# Designing a minibinder against dihydroneopterin aldolase

The target is dihydroneopterin aldolase from a Deltaproteobacteria bacterium.

Target sequence: MLTLVLSNISFRARHGATAAERRSLRRFEVDVEIDAVLRAAQSTDRLADTIDYRDIARVIIKVGKGKVHRLLEALARHMVDELAARIPAAAIRLEVRKLNPPGCPGRPLFAAVRLARTLRR

Starting binder: MEKIEIILKFKLPNTNDYGYLKLVITKKDGKTDVKVYPSDKEIKDLWKKNRKELLEFFKKFAF

All structures and outcomes here are computed by a structural model, so they are plausible predictions that no measurement has verified.

## The binder's first strand and its surroundings

Q: What does mutating the binder's Lys11 to Ile do?

A: It is predicted to be tolerated. Lys11 only grazes target Leu109, whereas Ile rests against it, but binder Phe61 loses touch with target Lys98. Only improvements are carried forward, so the starting binder remains the reference, the design each round modifies and is compared with.

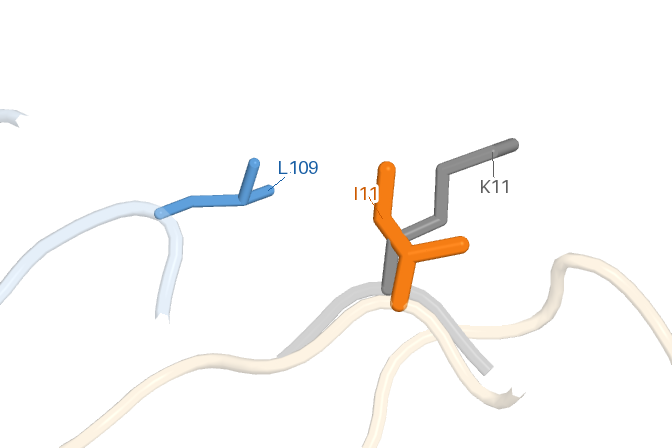
Lys11 to Ile beside target Leu109, with the old side chain gray, the new one orange and target residues blue. In every panel, a dashed line is a polar contact in that particular model; the text goes by what most predictions agree on, which may be fewer bonds.

Q: How does Ala62 to Tyr, in the binder's tail, fare?

A: No real change in affinity is expected. Tyr leans on target Glu73, which Ala hardly reaches, but binder Ile4 loses that same partner and Phe61 loses target Lys98, perhaps cancelling the gain.

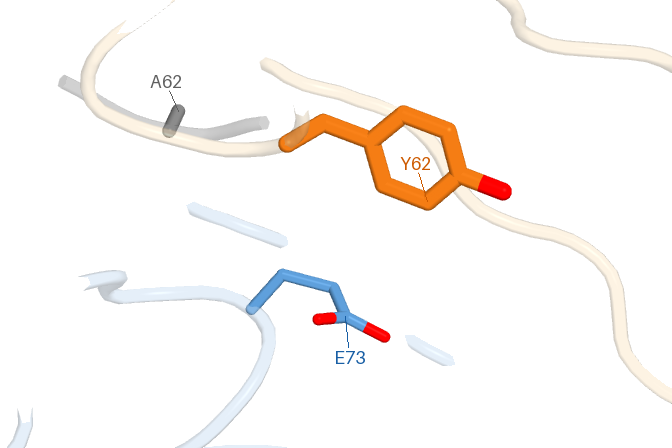
Ala62 to Tyr beside target Glu73.

Q: What about Phe10 to Ile, in the first strand?

A: This mutation is computed to be unfavorable. Both side chains lie against target Gly106 and Pro108, and binder Leu8 even gains target Cys104. The contacts don't explain the decline, though a flat ring may cover this loop better.

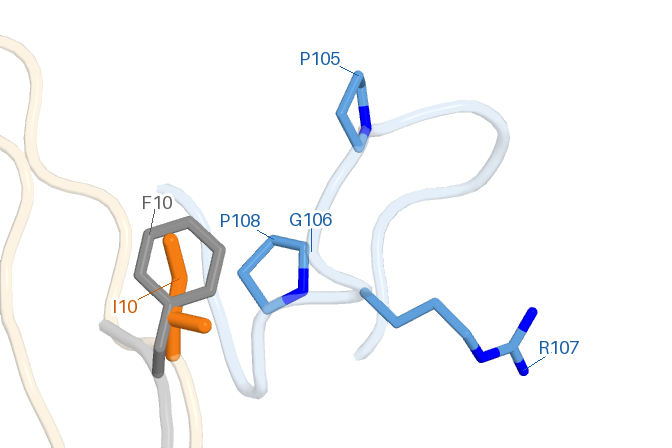
Phe10 to Ile with target Pro105 to Pro108.

Q: What follows from reversing a charge with Glu2 to Arg?

A: The reversal is predicted to be tolerated. Glu2 forms salt bridges with target Arg77 and Arg117. Arg instead pairs with target Glu73, which may compensate, although it sits near the like-charged Arg77. Backbone hydrogen bonds from binder Met1 and Lys3 to target Thr118 and Ala116 disappear.

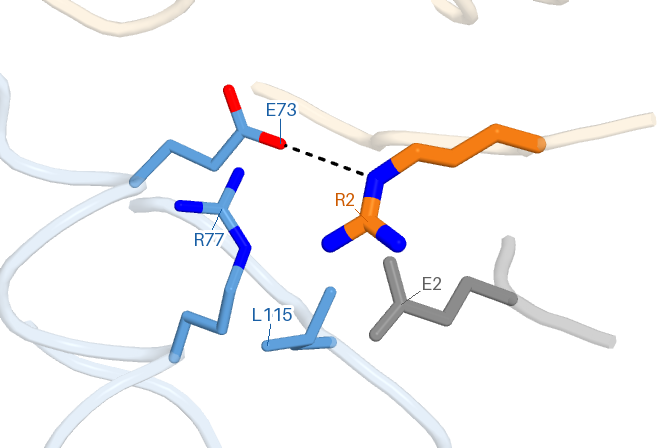
Glu2 to Arg with target Glu73, Arg77 and Leu115.

Q: And the opposite reversal, Lys9 to Glu?

A: It is expected to reduce affinity. The backbone still hydrogen-bonds to target Leu109 and Phe110, but of these the side chain now covers only Phe110. Lysine's long hydrocarbon stem probably suits this greasy patch better.

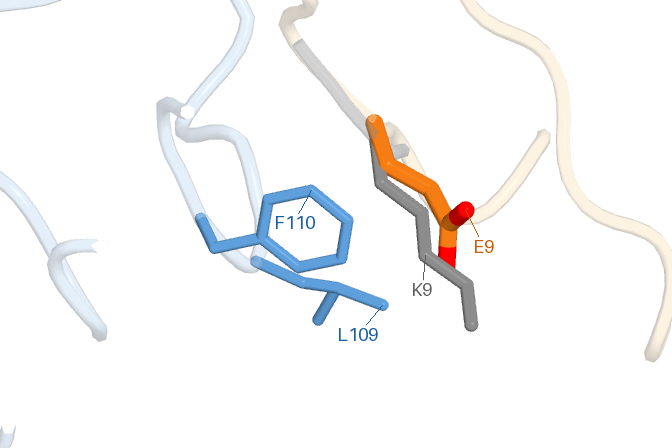
Lys9 to Glu with target Leu109 and Phe110.

Q: What if Glu2 to Arg comes with Glu5 to Gly?

A: Together they are predicted to be damaging. Arg2 behaves as before, while Gly5 keeps the backbone bond to target Arg114 but loses the salt bridge, and binder Lys22 now lies near that positive charge. Since Arg2 alone is tolerated, the inference is that adding flexible glycine tips the balance.

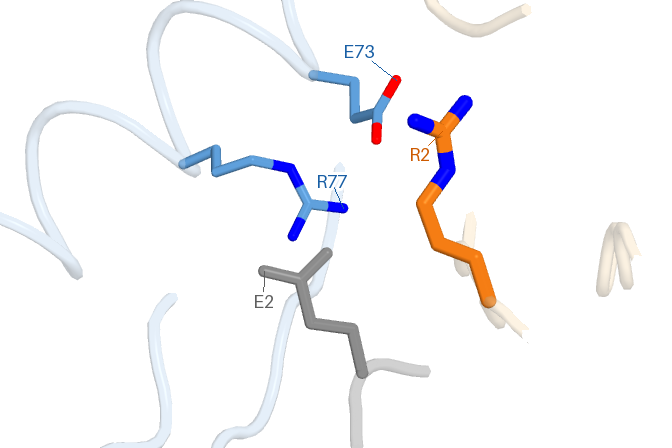
Glu2 to Arg with target Glu73 and Arg77.

## The target's charged side chains

Q: What comes of Lys27 to Arg, in the binder's second strand?

A: The model predicts it to be advantageous. Lys27 scarcely meets target Glu73, while Arg forms a salt bridge with it. The longer reach seems to outweigh the nearness of target Arg77 and binder Leu8's lost contact with target Pro108. Arg27 enters the reference.

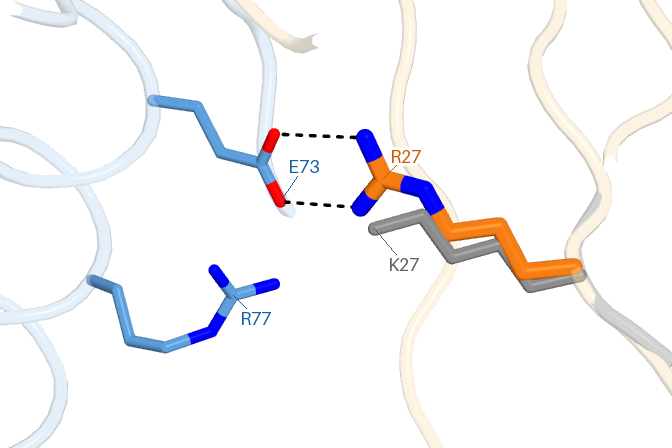
Lys27 to Arg with target Glu73 and Arg77.

Q: How does Glu2 to Leu compare?

A: Reduced affinity is expected. Leu gives up the salt bridges to target Arg77 and Arg117 and, unlike Arg, finds no lasting partner, which may explain the difference. The backbone bonds of binder Met1 and Lys3 go too, as does Arg27's salt bridge.

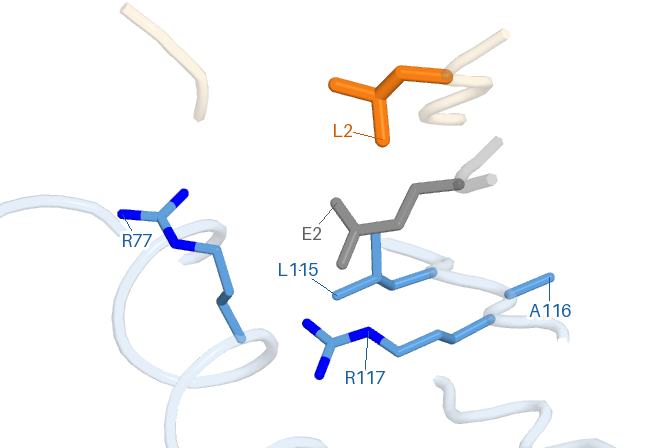
Glu2 to Leu with target Arg77, Leu115, Ala116 and Arg117.

Q: What happens with Glu5 to Gln?

A: It is computed to be neutral. Uncharged Gln loses the salt bridge to target Arg114 but keeps the backbone hydrogen bond, suggesting that this charge pair is dispensable.

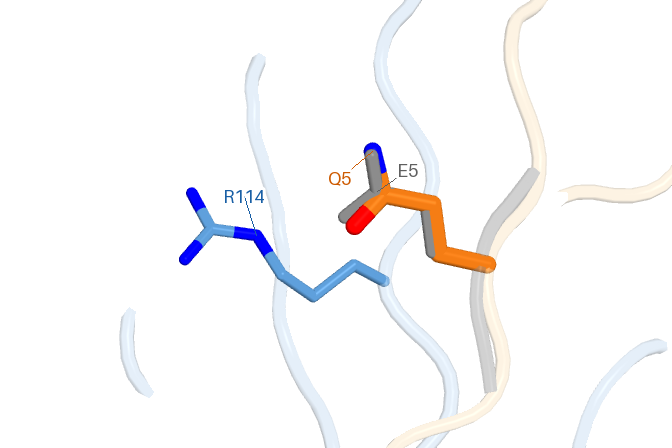
Glu5 to Gln beside target Arg114.

## The binder's helix and the neighboring strands

Q: What does Phe61 to Tyr do at the end of the helix?

A: This round's mutation is predicted to be tolerated. Tyr retains Phe's contacts with target Leu72, Lys98 and Ala111 but loses Val113. Its backbone hydrogen-bonds to Leu72 as well as Glu73, with no net benefit.

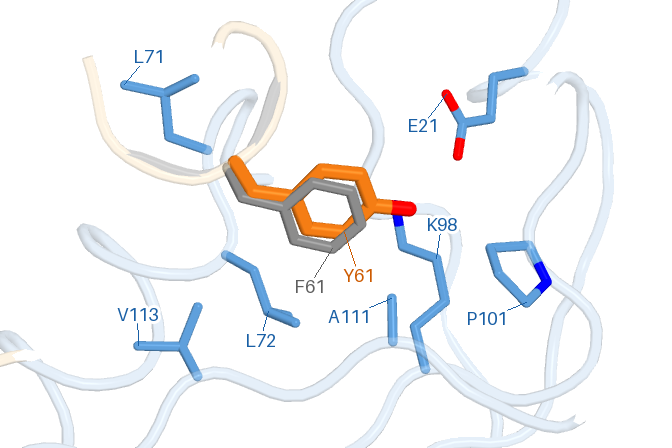
Phe61 to Tyr with target residues including Leu72, Lys98, Ala111 and Val113.

Q: And Asn50 to Val, earlier in the helix?

A: It is computed to be strongly unfavorable. Asn50 sits against target Pro105, whereas Val only brushes Pro105 and Gly106. Binder Leu46 loses target Gly106, and the distant Arg27 salt bridge breaks. Val branches close to the backbone and suits helices poorly, so it may unsettle the whole fit.

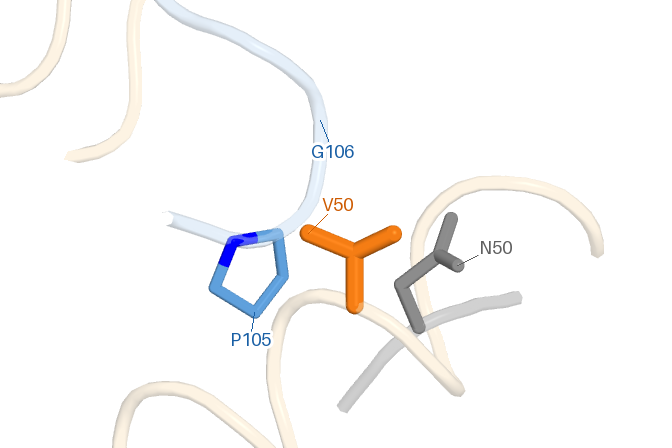
Asn50 to Val with target Pro105 and Gly106.

Q: What results from combining Glu5 to Phe with Arg27 to Asn?

A: A large reduction in affinity is expected. Phe5 lies against target Arg114 in place of the salt bridge, short Asn27 no longer reaches target Glu73, and binder Ala62 also loses Glu73. Removing Arg27 plausibly contributes, but neither mutation is tested alone.

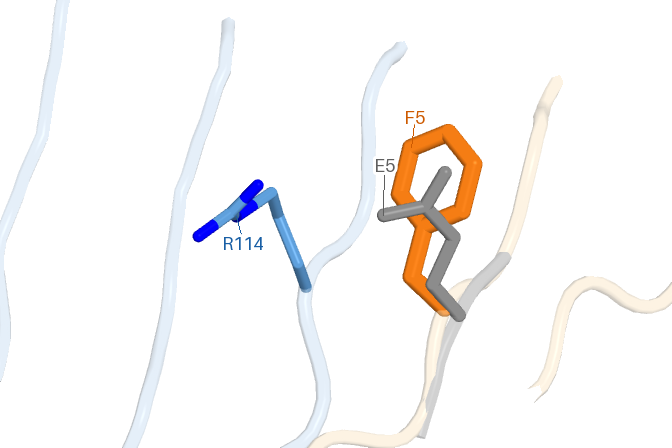
Glu5 to Phe beside target Arg114.

Q: How does Phe61 to Leu turn out?

A: It is expected to enhance affinity. Leu stays against target Leu72 and Ala111, releases Lys98 and Val113, and adds a backbone bond to Leu72. Tyr makes that bond too, so it hardly explains the gain; perhaps the smaller side chain settles more easily. Leu61 joins the reference.

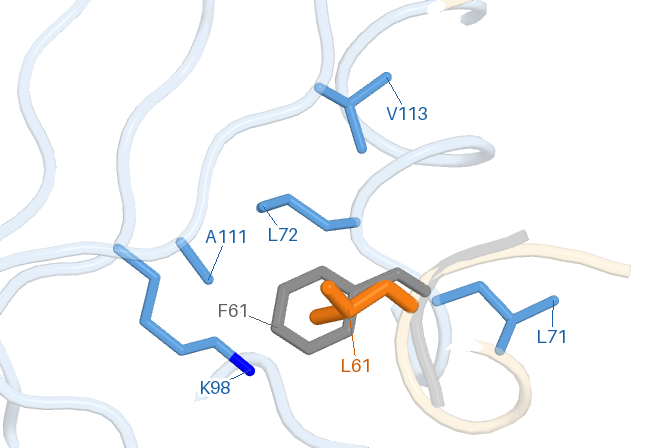
Phe61 to Leu with target Leu71, Leu72, Lys98, Ala111 and Val113.

Q: What about Glu5 to Asn?

A: The mutation is predicted to be tolerated. The backbone bond to target Arg114 persists, though binder Ile7 slips off that residue. Glu5 shows no salt bridge in this reference's model, so there may be little to lose.

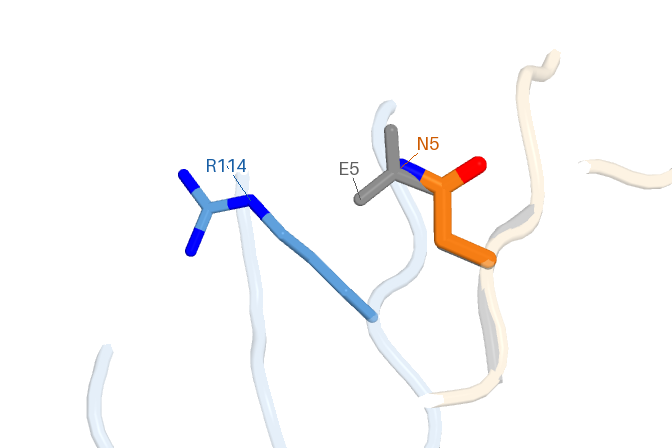
Glu5 to Asn beside target Arg114.

## The binder's ends and the rim of the interface

Q: What do Met1 to Ser and Phe63 to Gln do together?

A: The pair is computed to be favorable. Position 1 keeps its backbone bond to target Thr118, and position 63 keeps its own to Glu73, so the contacts offer no explanation. Polar ends may suit solvent better, but the credit cannot be divided. Both mutations pass into the reference.

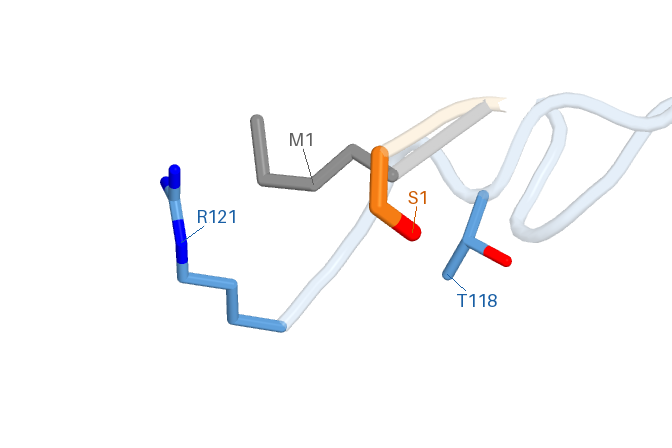
Met1 to Ser with target Thr118 and Arg121.

Q: What is the effect of Glu53 to Lys, in the helix?

A: Affinity is expected to stay about the same. Either residue rests on target Pro105, presumably through its hydrocarbon stem, leaving the charge unimportant.

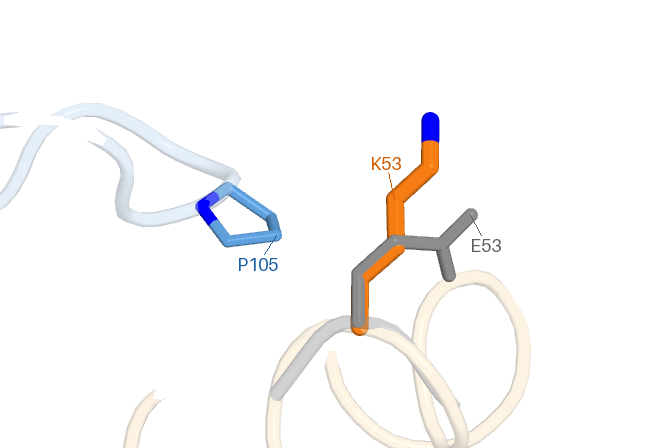
Glu53 to Lys beside target Pro105.

Q: And shortening Glu5 to Asp?

A: This is predicted to be tolerated. The salt bridge to target Arg114, present in the current reference, disappears while the backbone bond holds, much as with Gln.

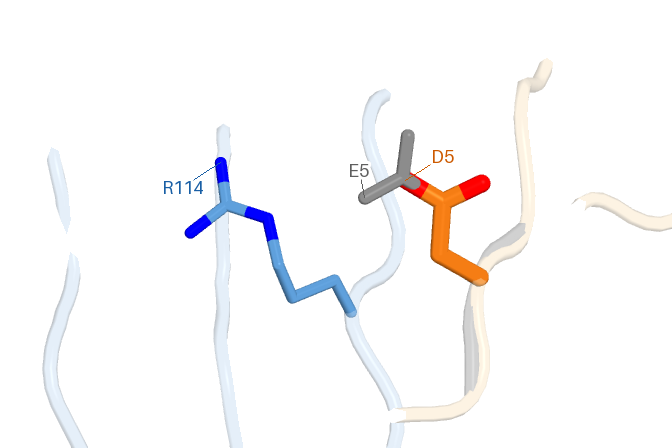
Glu5 to Asp beside target Arg114.

Q: How do Phe57 to Ala and Gln63 to Met fare?

A: The combination is predicted to be damaging. Phe57 spans target Pro101, Gly103, Cys104 and Ala111, whereas Ala just skims Cys104. Met63 loses the backbone bond to target Glu73. Removing the ring probably leaves a gap, but either mutation could be responsible.

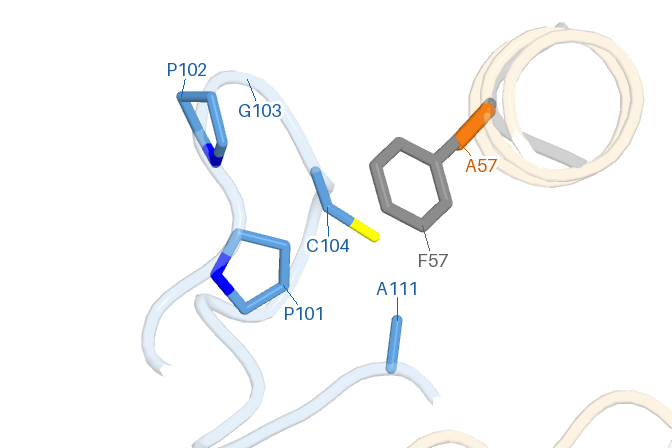
Phe57 to Ala with target Pro101 to Cys104 and Ala111.

Q: What does Lys3 to Trp bring?

A: It is computed to be neutral. Both residues engage target Ala116 through a backbone hydrogen bond alone, so the large ring apparently finds nothing to grip.

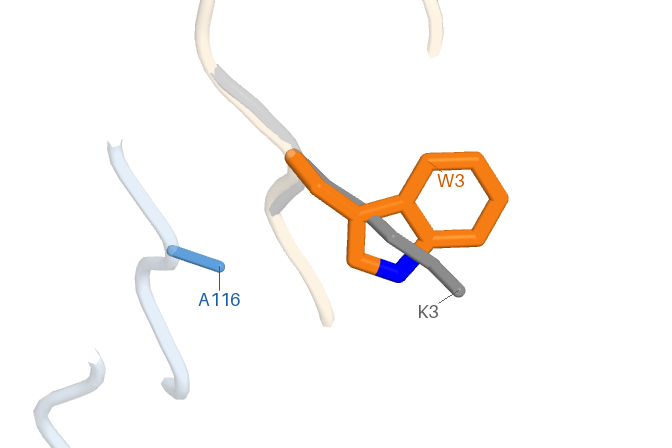
Lys3 to Trp beside target Ala116.

## What this target wants from a binder

The best design carries Met1 to Ser, Lys27 to Arg, Phe61 to Leu and Phe63 to Gln. Its modelled interface is confident, and its predicted binding is far better than the starting binder's.

Final binder: SEKIEIILKFKLPNTNDYGYLKLVITRKDGKTDVKVYPSDKEIKDLWKKNRKELLEFFKKLAQ

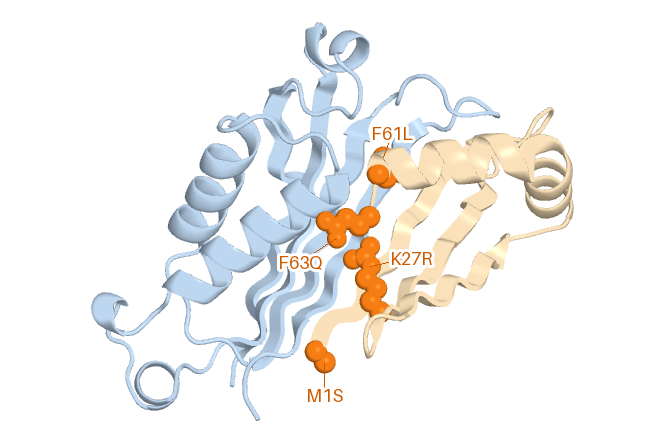
The final complex, with the target pale blue, the binder pale orange and the mutated side chains as orange spheres.

The predictions favor a binder strand whose backbone, at positions 1, 3, 5, 7 and 9, pairs with the target's stretch from Leu109 to Thr118. Along it they favor a charged residue at 2, Lys at 9 over target Leu109 and Phe110, and Phe at 10 against Gly106 and Pro108. Position 3 accepts Lys or Trp, and position 5 accepts acids or amides.

Against the target's loop from Pro101 to Gly106, the models favor keeping Asn50 and probably Phe57, while position 53 takes either charge. Near target Leu72 and Glu73, they favor Arg27 for its salt bridge and Leu61 over an aromatic ring. Polar Ser1 and Gln63 are favored as a pair.

The predictions argue against Val50 above all among single mutations, and against Leu2, Glu9 and Ile10. They also disfavor Arg2 with Gly5, Ala57 with Met63, and especially Phe5 with Asn27.